# Fitting a minibinder to a bacterial glyoxalase

This site on a bacterial glyoxalase poses a mixed chemical problem. Its strands and loops present aromatic and aliphatic side chains alongside charges and exposed backbone, so a binder must cover greasy surface without leaving buried polar groups unpaired.

Target sequence: MKKKFDKIDHIAIQVKNVKDSLNWYLKNFKCEEIYSDDTWAFLRFNNTKLALVTNIQHPPHFAILDKKINSNQKNVVKHRDNSISKYISDLDGNFIELIKYED

Starting minibinder, 67 residues: GMRERLRQLRELHARAQRAAARLSGGHRQFMEFLVNVLANTLDDGEVTVRQLQKYRRVFDEAVRRAQ

Modelled complex:
């Protein structure tokens, strides 16, 4: 039997200008805009999502879906869309978001 | 050693919390991200030299950008 692996929900990279970068990605790749404003954008690819963020909102990170986090746990962040997150890093300080979406 | 690194981590966590309280908008959002990383690293009870160095760099850059 195959084990169930964790899912990468999205990767977030830093860009200088959201509109310019969004247009560049849409021109150069087969992807779909999910959301955009002046500070960040979200693109859908077949196997994951890509967030284009300015330095202001978040450092670069990737996000893993984590069904085990809940709002009663220590150090949980709740977002406007009612998803919840915990932020961690690996041994080298690469940032990781553990995220759970509300159904 | 680890004892001193954890002391420095606690100090940085406190500094980041104070900074976040003075910030707004995207700058606060960024600092709250870092506060959360620091808190979870403290809960783990271990921090590497590379993690602590990275956290300091990220903190310093975030403060600089918010000025």
């Amino acid at each position: 039997m195959k084990k169930k692996f964790d899912k990468i929900d999205h990767i977030a990279i830093q860009v200088k200008n959201v509109k310019d970068s969004l247009n560049w990605y849409l021109k150069n790749f087969k992807c779909e805009e999910i959301y955009s404003d002046d500070t960040w954008a979200f693109l859908r690819f077949n196997n994951t999502k890509l967030a284009l963020v300015t330095n202001i909102q978040h450092p670069p990170h990737f996000a893993i879906l984590d069904k085990k986090i809940n709002s009663n746990q220590k150090n949980v962040v709740k977002h406007r869309d009612n998803s919840i997150s915990k932020y961690i890093s690996d041994l080298d300080g690469n940032f990781i978001e553990l995220i759970k979406y509300e159904d | 050693g680890m004892r001193e690194r954890l002391r420095q981590l606690r100090e940085l966590h406190a500094r980041a919390q104070r900074a976040a309280a003075r910030l707004s908008g995207g700058h606060r959002q960024f600092m709250e991200f870092l506060v959360n990383v620091l808190a979870n690293t403290l809960d783990d009870g271990e921090v590497t030299v590379r993690q602590l160095q990275k956290y300091r760099r990220v903190f310093d850059e975030a403060v600089r950008r918010a000025q």

All structures are computed, and every binding outcome is a prediction from a modelled interface rather than a measurement. Each trial alters the best design so far, called the reference, and is compared with it.

## Helix 2 and the target's loops

Q: What happens on changing binder glutamine 29 to leucine and phenylalanine 33 to tyrosine?

A: Predicted binding is reduced, and the reference stays. Leu29 cannot make glutamine's hydrogen bond to target Gln57 and leaves target His58. Tyr33 keeps most of the ring's contacts but loses target His61. Either change could be responsible.

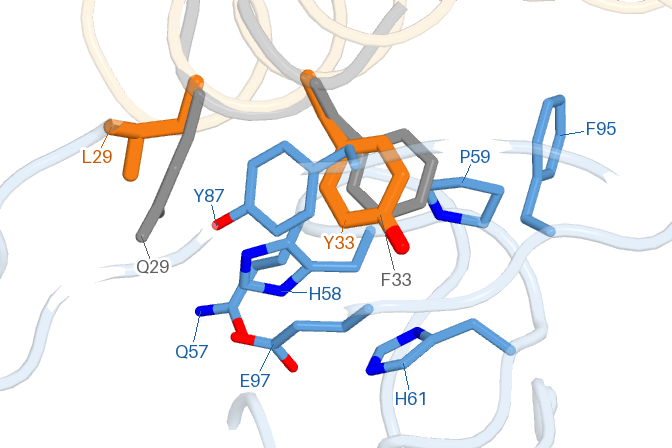
Glutamine 29 to leucine and phenylalanine 33 to tyrosine near target Gln57, His58 and His61, with old side chains gray, new ones orange and target residues blue. Each close-up shows one of several predicted models, with close polar atoms joined by dashes; the discussion ignores those that don't recur across predictions.

Q: What about binder histidine 27 to tryptophan with asparagine 40 to tryptophan?

A: The variant ranks far lower and is dropped. In the reference, His27 rests on target Ile56 and Asn40 hydrogen-bonds to the backbone of target Tyr87. The variant cannot be placed reliably, so crowding by the large rings is only a guess.

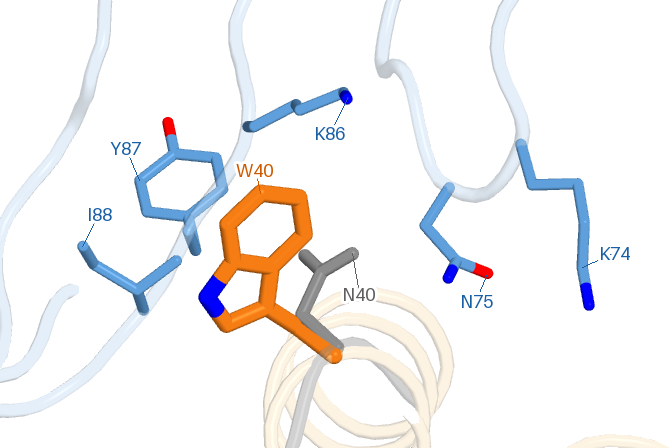
Asparagine 40 to tryptophan near target Asn75, Lys86 and Tyr87.

Q: How do binder glutamine 29 to threonine and asparagine 36 to isoleucine fare?

A: Predicted binding is essentially unchanged, and neither is kept. Thr29 loses the bond to target Gln57. Ile36 gives up hydrogen bonds to the backbone of target Asn75 and Tyr87 but lies against both residues, so nonpolar contact may compensate.

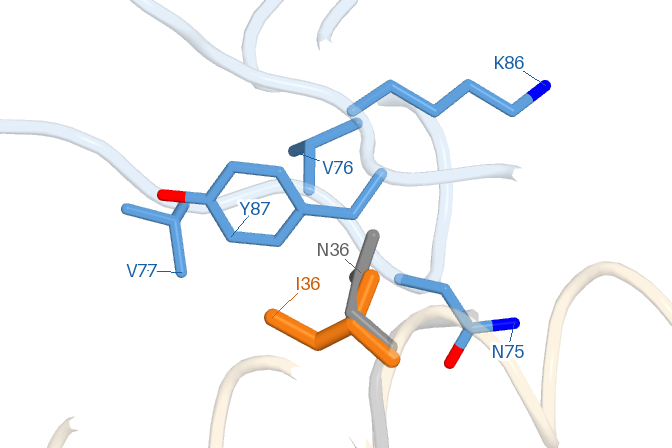
Asparagine 36 to isoleucine beside target Asn75, Val77 and Tyr87.

## The edges of the site

Q: What follows from changing binder lysine 54 to leucine?

A: A large predicted loss follows, so lysine stays. It hydrogen-bonds to the backbone of target Gly93 and leans on target Phe95. Leucine lacks its reach and polar tip, a plausible cause, though the variant yields no trustworthy bound arrangement to inspect.

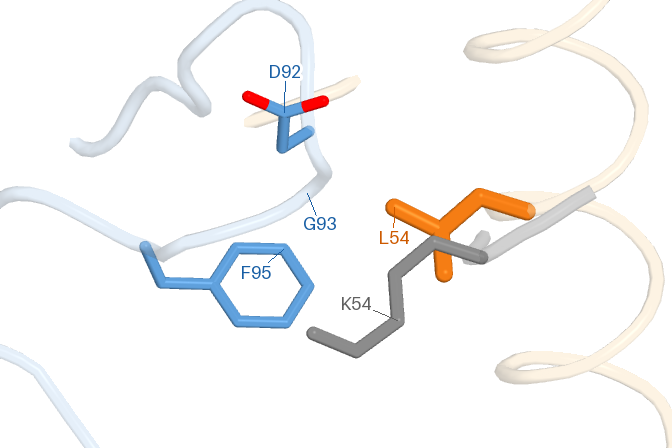
Lysine 54 to leucine near target Asp92, Gly93 and Phe95.

Q: And binder glycine 26 to aspartate with valine 49 to alanine?

A: This design ranks higher and becomes the reference. Gly26 only grazes target Ile56 and Gln57, whereas aspartate has a side chain to settle against them. Position 49 makes no lasting target contact in either form. The added surface may explain the gain, but neither change is tested alone.

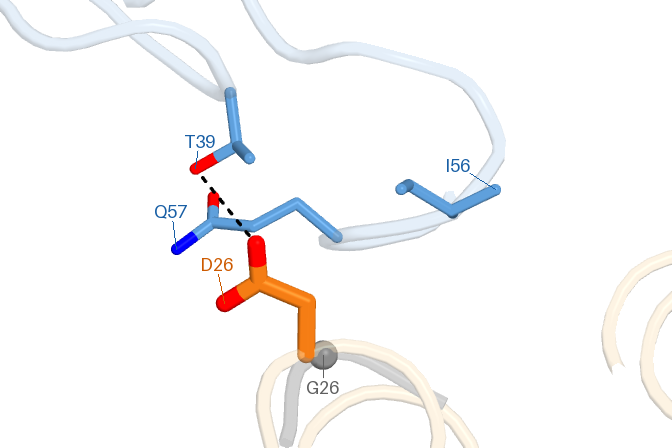
Glycine 26 to aspartate beside target Thr39, Ile56 and Gln57.

## Polar and aromatic contacts across both helices

Q: What comes of binder asparagine 36 to aspartate and arginine 65 to glutamate?

A: The result is a far poorer predicted binder and is discarded. Asp36 loses both backbone bonds and contact with target Val77, while Glu65 only brushes target Asn55, where arginine rested. Since isoleucine was tolerated at 36, an unpaired charge may matter more than the missing bonds.

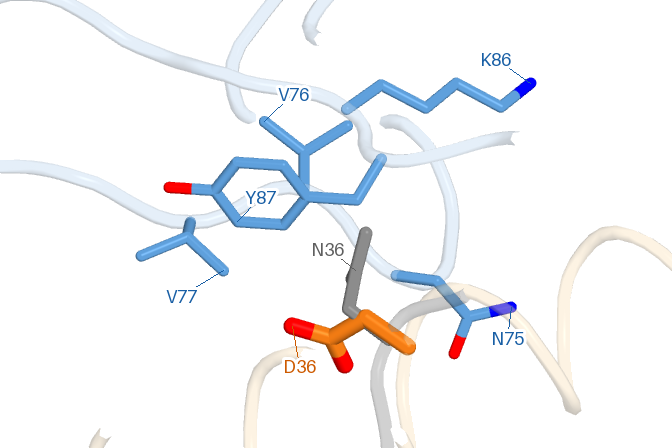
Asparagine 36 to aspartate near target Asn75, Val77 and Tyr87.

Q: How does the binder respond to aspartate 43 to glutamate with glutamine 51 to phenylalanine?

A: Predicted binding is sharply reduced, and the reference holds. Asp43 forms a salt bridge with target Lys74, and Gln51 hydrogen-bonds to target Ser89 and the Asp90 backbone. Phenylalanine cannot supply those bonds, but without a dependable model of the complex the cause is uncertain.

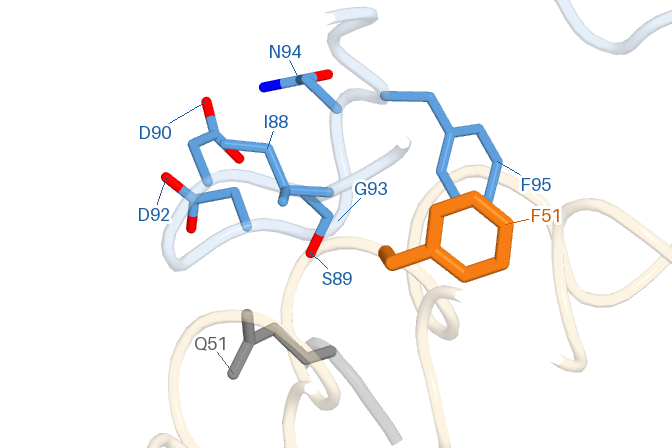
Glutamine 51 to phenylalanine, overlaid on the earlier design's pose, near target Ser89 and Asp90.

Q: What about binder phenylalanine 30 to histidine and arginine 65 to lysine?

A: The pair ranks about level and is not adopted. His30 still covers target Ile56 through Pro59, though not Asn55, and Lys65 hardly reaches the target. Another flat ring can apparently do much of phenylalanine's job here.

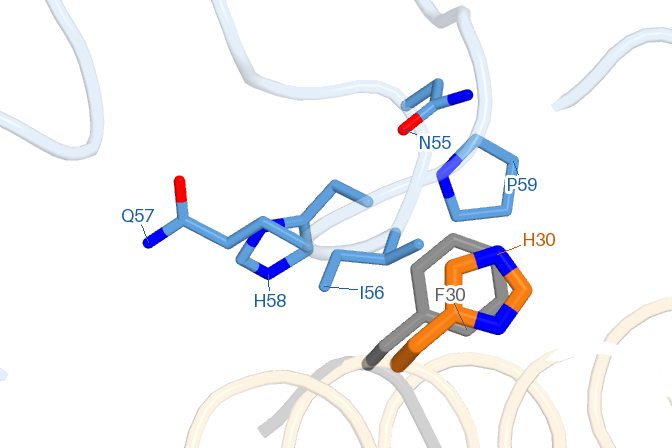
Phenylalanine 30 to histidine against target Asn55 through Pro59.

Q: Where do binder asparagine 40 to glutamate and arginine 50 to phenylalanine lead?

A: They bring a large predicted loss and are dropped. Glu40 gains a salt bridge to target Lys86 but loses the bond to the target's Tyr87 backbone, and binder Asn36 loses its backbone bonds too. Phe50 touches target Asp92 without arginine's salt bridge. The new charge pair seems not to repay these losses.

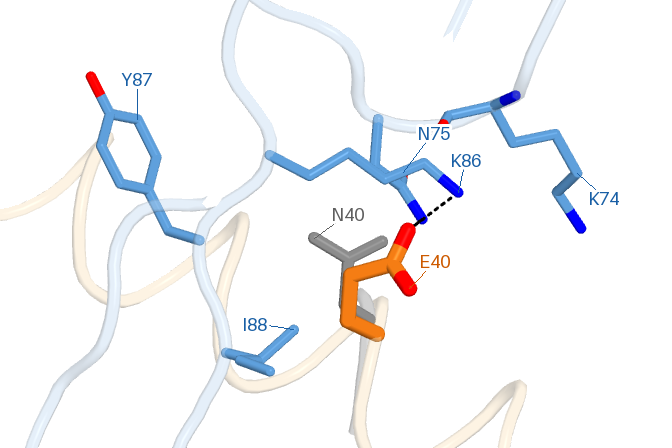
Asparagine 40 to glutamate near target Asn75, Lys86 and Ile88.

Q: What if binder phenylalanine 33 to tyrosine accompanies asparagine 36 to glutamine?

A: The design ranks far lower, so neither is kept. Tyr33 loses target His61 and Phe95. The longer Gln36 stays beside target Asn75 and Tyr87 but no longer bonds to their backbone. Both may fit less well, and their effects cannot be separated.

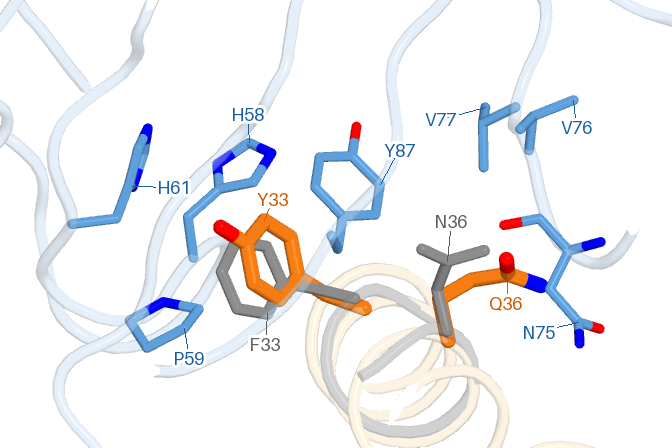
Phenylalanine 33 to tyrosine and asparagine 36 to glutamine near target His61, Asn75 and Tyr87.

## The face of helix 3

Q: What does binder arginine 65 to leucine do?

A: Predicted binding is improved, and Leu65 joins the reference. Arginine contacts only target Asn55, while leucine also meets target Ile56. A branched hydrocarbon probably suits that isoleucine better than the charged side chains tried here.

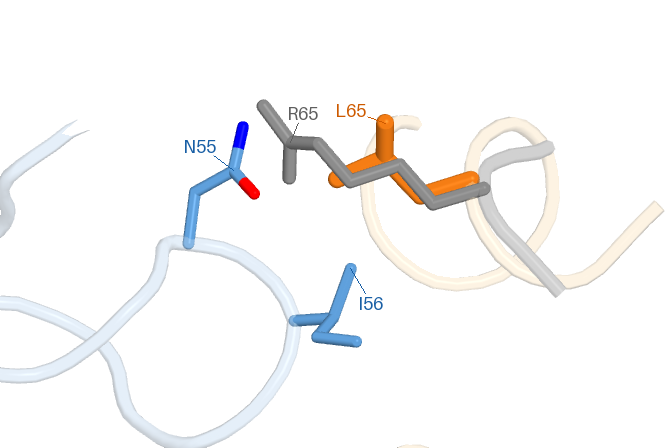
Arginine 65 to leucine beside target Asn55 and Ile56.

Q: How do binder methionine 31 to phenylalanine and tyrosine 55 to phenylalanine fare?

A: They make a better predicted binder, and both carry forward. Phe55 still lies against target Ser89 and Phe95 but lacks tyrosine's hydrogen bond to that serine. Neither residue at 31 consistently touches the target. The contacts do not explain this gain.

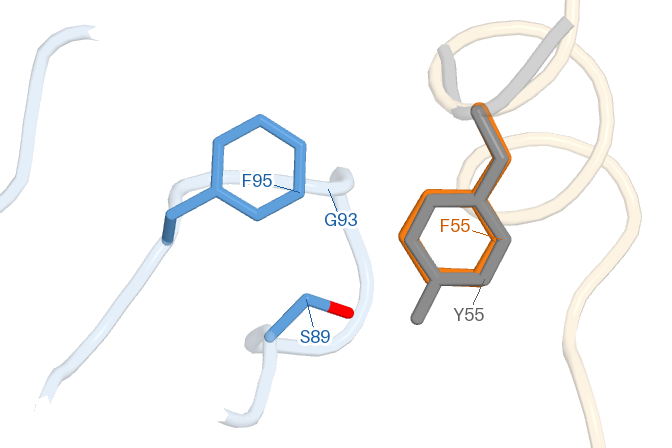
Tyrosine 55 to phenylalanine near target Ser89 and Phe95.

Q: And binder lysine 54 to leucine with phenylalanine 55 to tryptophan?

A: The predicted loss is large, and the reference stands. Leucine cannot keep the bond to target Gly93, and no reliable placement shows whether tryptophan fits against target Ser89 and Phe95. Leu54 alone already caused a large loss, so this says little about Trp55.

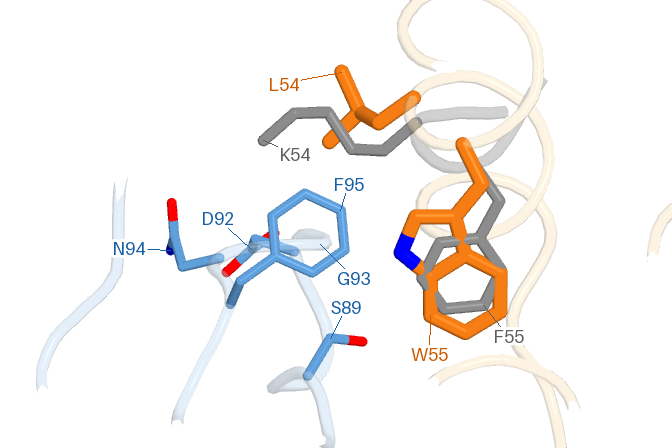
Lysine 54 to leucine and phenylalanine 55 to tryptophan near target Ser89, Gly93 and Phe95.

Q: What results from binder aspartate 26 to threonine and glutamine 51 to histidine?

A: The variant ranks far lower and is set aside. Thr26 keeps the same neighbours. His51 retains the bonds to target Ser89 and Asp90, but its packing shifts from target Asp90 and Leu91 to Ser89. Binder Phe33 also loses target His61. These shifts do not clearly account for so large a drop.

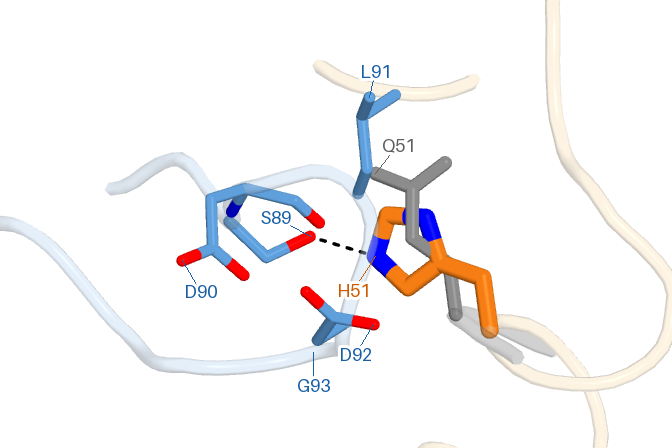
Glutamine 51 to histidine beside target Ser89, Asp90 and Leu91.

## The middle of helix 2

Q: What is the effect of binder valine 37 to tyrosine?

A: Predicted binding is greatly reduced, so valine stays. Tyrosine keeps valine's contacts with target Tyr87, Ile88 and Phe95 and adds His58. However, binder Asp26 and Gln29 lose contacts along the target's Ile56 to His58 loop, suggesting that the bulky ring displaces the start of the helix.

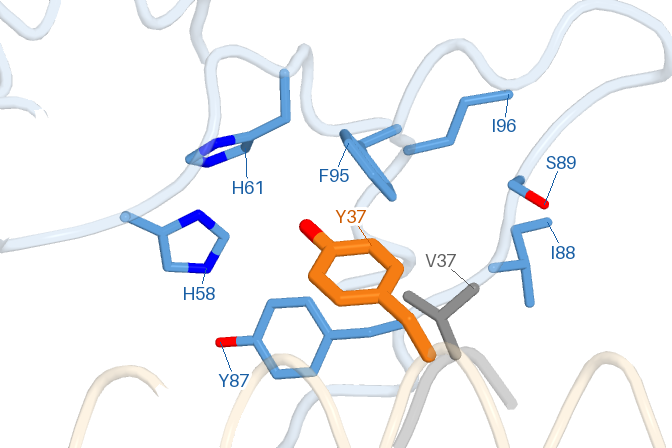
Valine 37 to tyrosine among target His58, Tyr87, Ile88 and Phe95.

Q: What about binder valine 37 to alanine with leucine 65 to alanine?

A: This is a poorer predicted binder and is not retained. Ala37 no longer reaches target Ile88, while Ala65 loses target Asn55 and only skims Ile56. Shorter side chains probably cover too little surface at one or both positions.

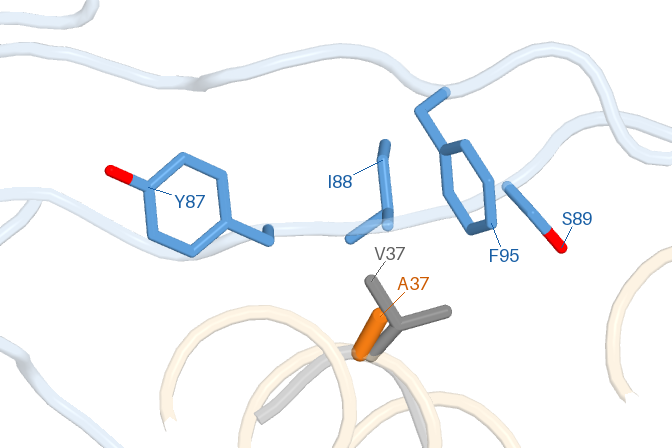
Valine 37 to alanine near target Tyr87, Ile88 and Phe95.

Q: How do binder asparagine 36 to glutamine and lysine 54 to arginine compare with the reference?

A: They rank lower and are dropped. Gln36 again loses the backbone bonds, and Arg54 bonds to target Asn94 in place of the Gly93 backbone. Binder Asp43 also loses its salt bridge to target Lys74. Similar chemistry with a different reach seems to shift the polar network.

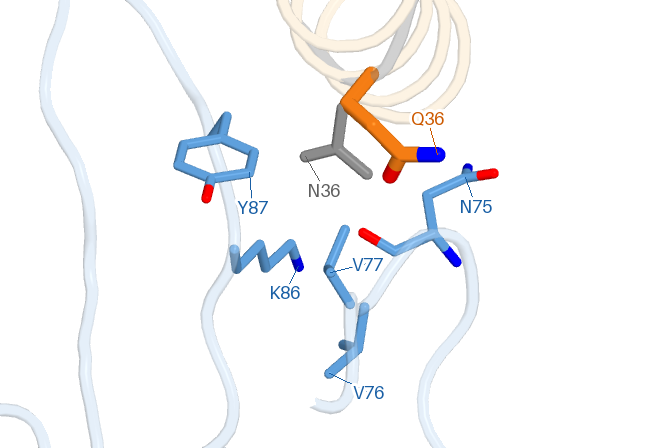
Asparagine 36 to glutamine beside target Asn75, Val77 and Tyr87.

Q: What happens with binder phenylalanine 30 to tryptophan and asparagine 40 to glutamate?

A: There is a large predicted loss, and neither is adopted. Trp30 keeps its loop contacts and adds a bond to the backbone of target Asn55. Glu40 again pairs with target Lys86 and loses the Tyr87 backbone, while binder Asn36 loses contacts. The repetition casts suspicion on glutamate, though it is never tested alone.

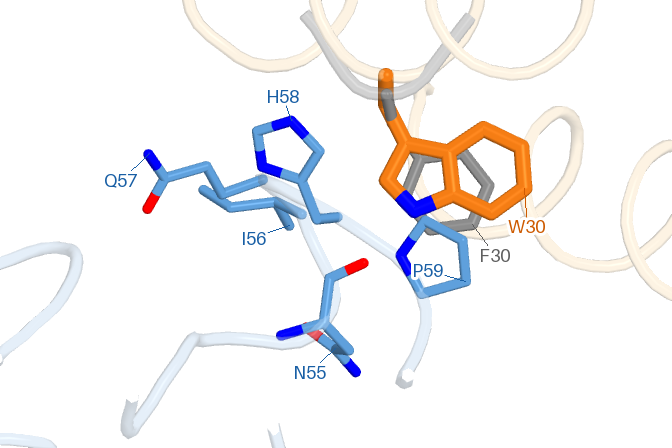
Phenylalanine 30 to tryptophan against target Asn55 through Pro59.

## The whole interface

The best design ranks far higher than the start, and its interface is predicted with confidence. It carries glycine 26 to aspartate, methionine 31 to phenylalanine, valine 49 to alanine, tyrosine 55 to phenylalanine and arginine 65 to leucine.

Final sequence: GMRERLRQLRELHARAQRAAARLSGDHRQFFEFLVNVLANTLDDGEVTARQLQKFRRVFDEAVRLAQ

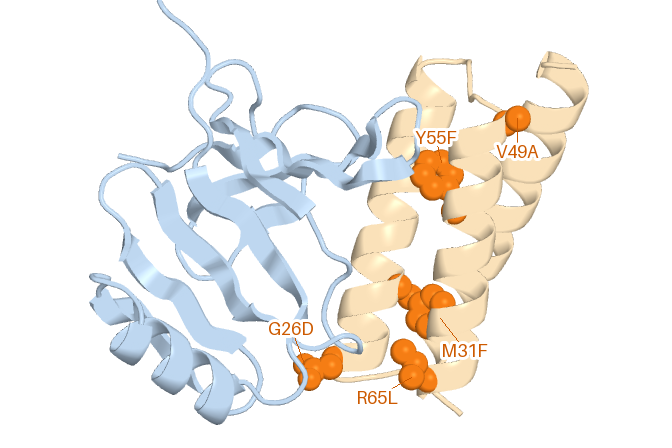
The final complex, with the target pale blue, the binder pale orange and side chains that differ from the start as orange spheres.

The predictions favor a nonpolar centre of closely matched size. Binder Phe33 and Val37 cover target Tyr87 and Phe95, with binder Phe55 and Val58 also meeting the latter. Along the target's Asn55 to Pro59 loop, they favor a modest ring at binder position 30, leucine at 65 and possibly aspartate at 26.

Around this centre, they favor polar side chains that reach the target's backbone: binder Asn40, Gln51 and, most clearly, Lys54. Binder Asn36 does the same, though isoleucine appears tolerable there. Binder Asp43 and Arg50 complement target Lys74 and Asp92.

The clearest things to avoid in the binder are tyrosine at 37 and leucine at 54. Paired changes also argue, less directly, against tyrosine at 33, aspartate or glutamine at 36, glutamate or tryptophan at 40, and rings at 51.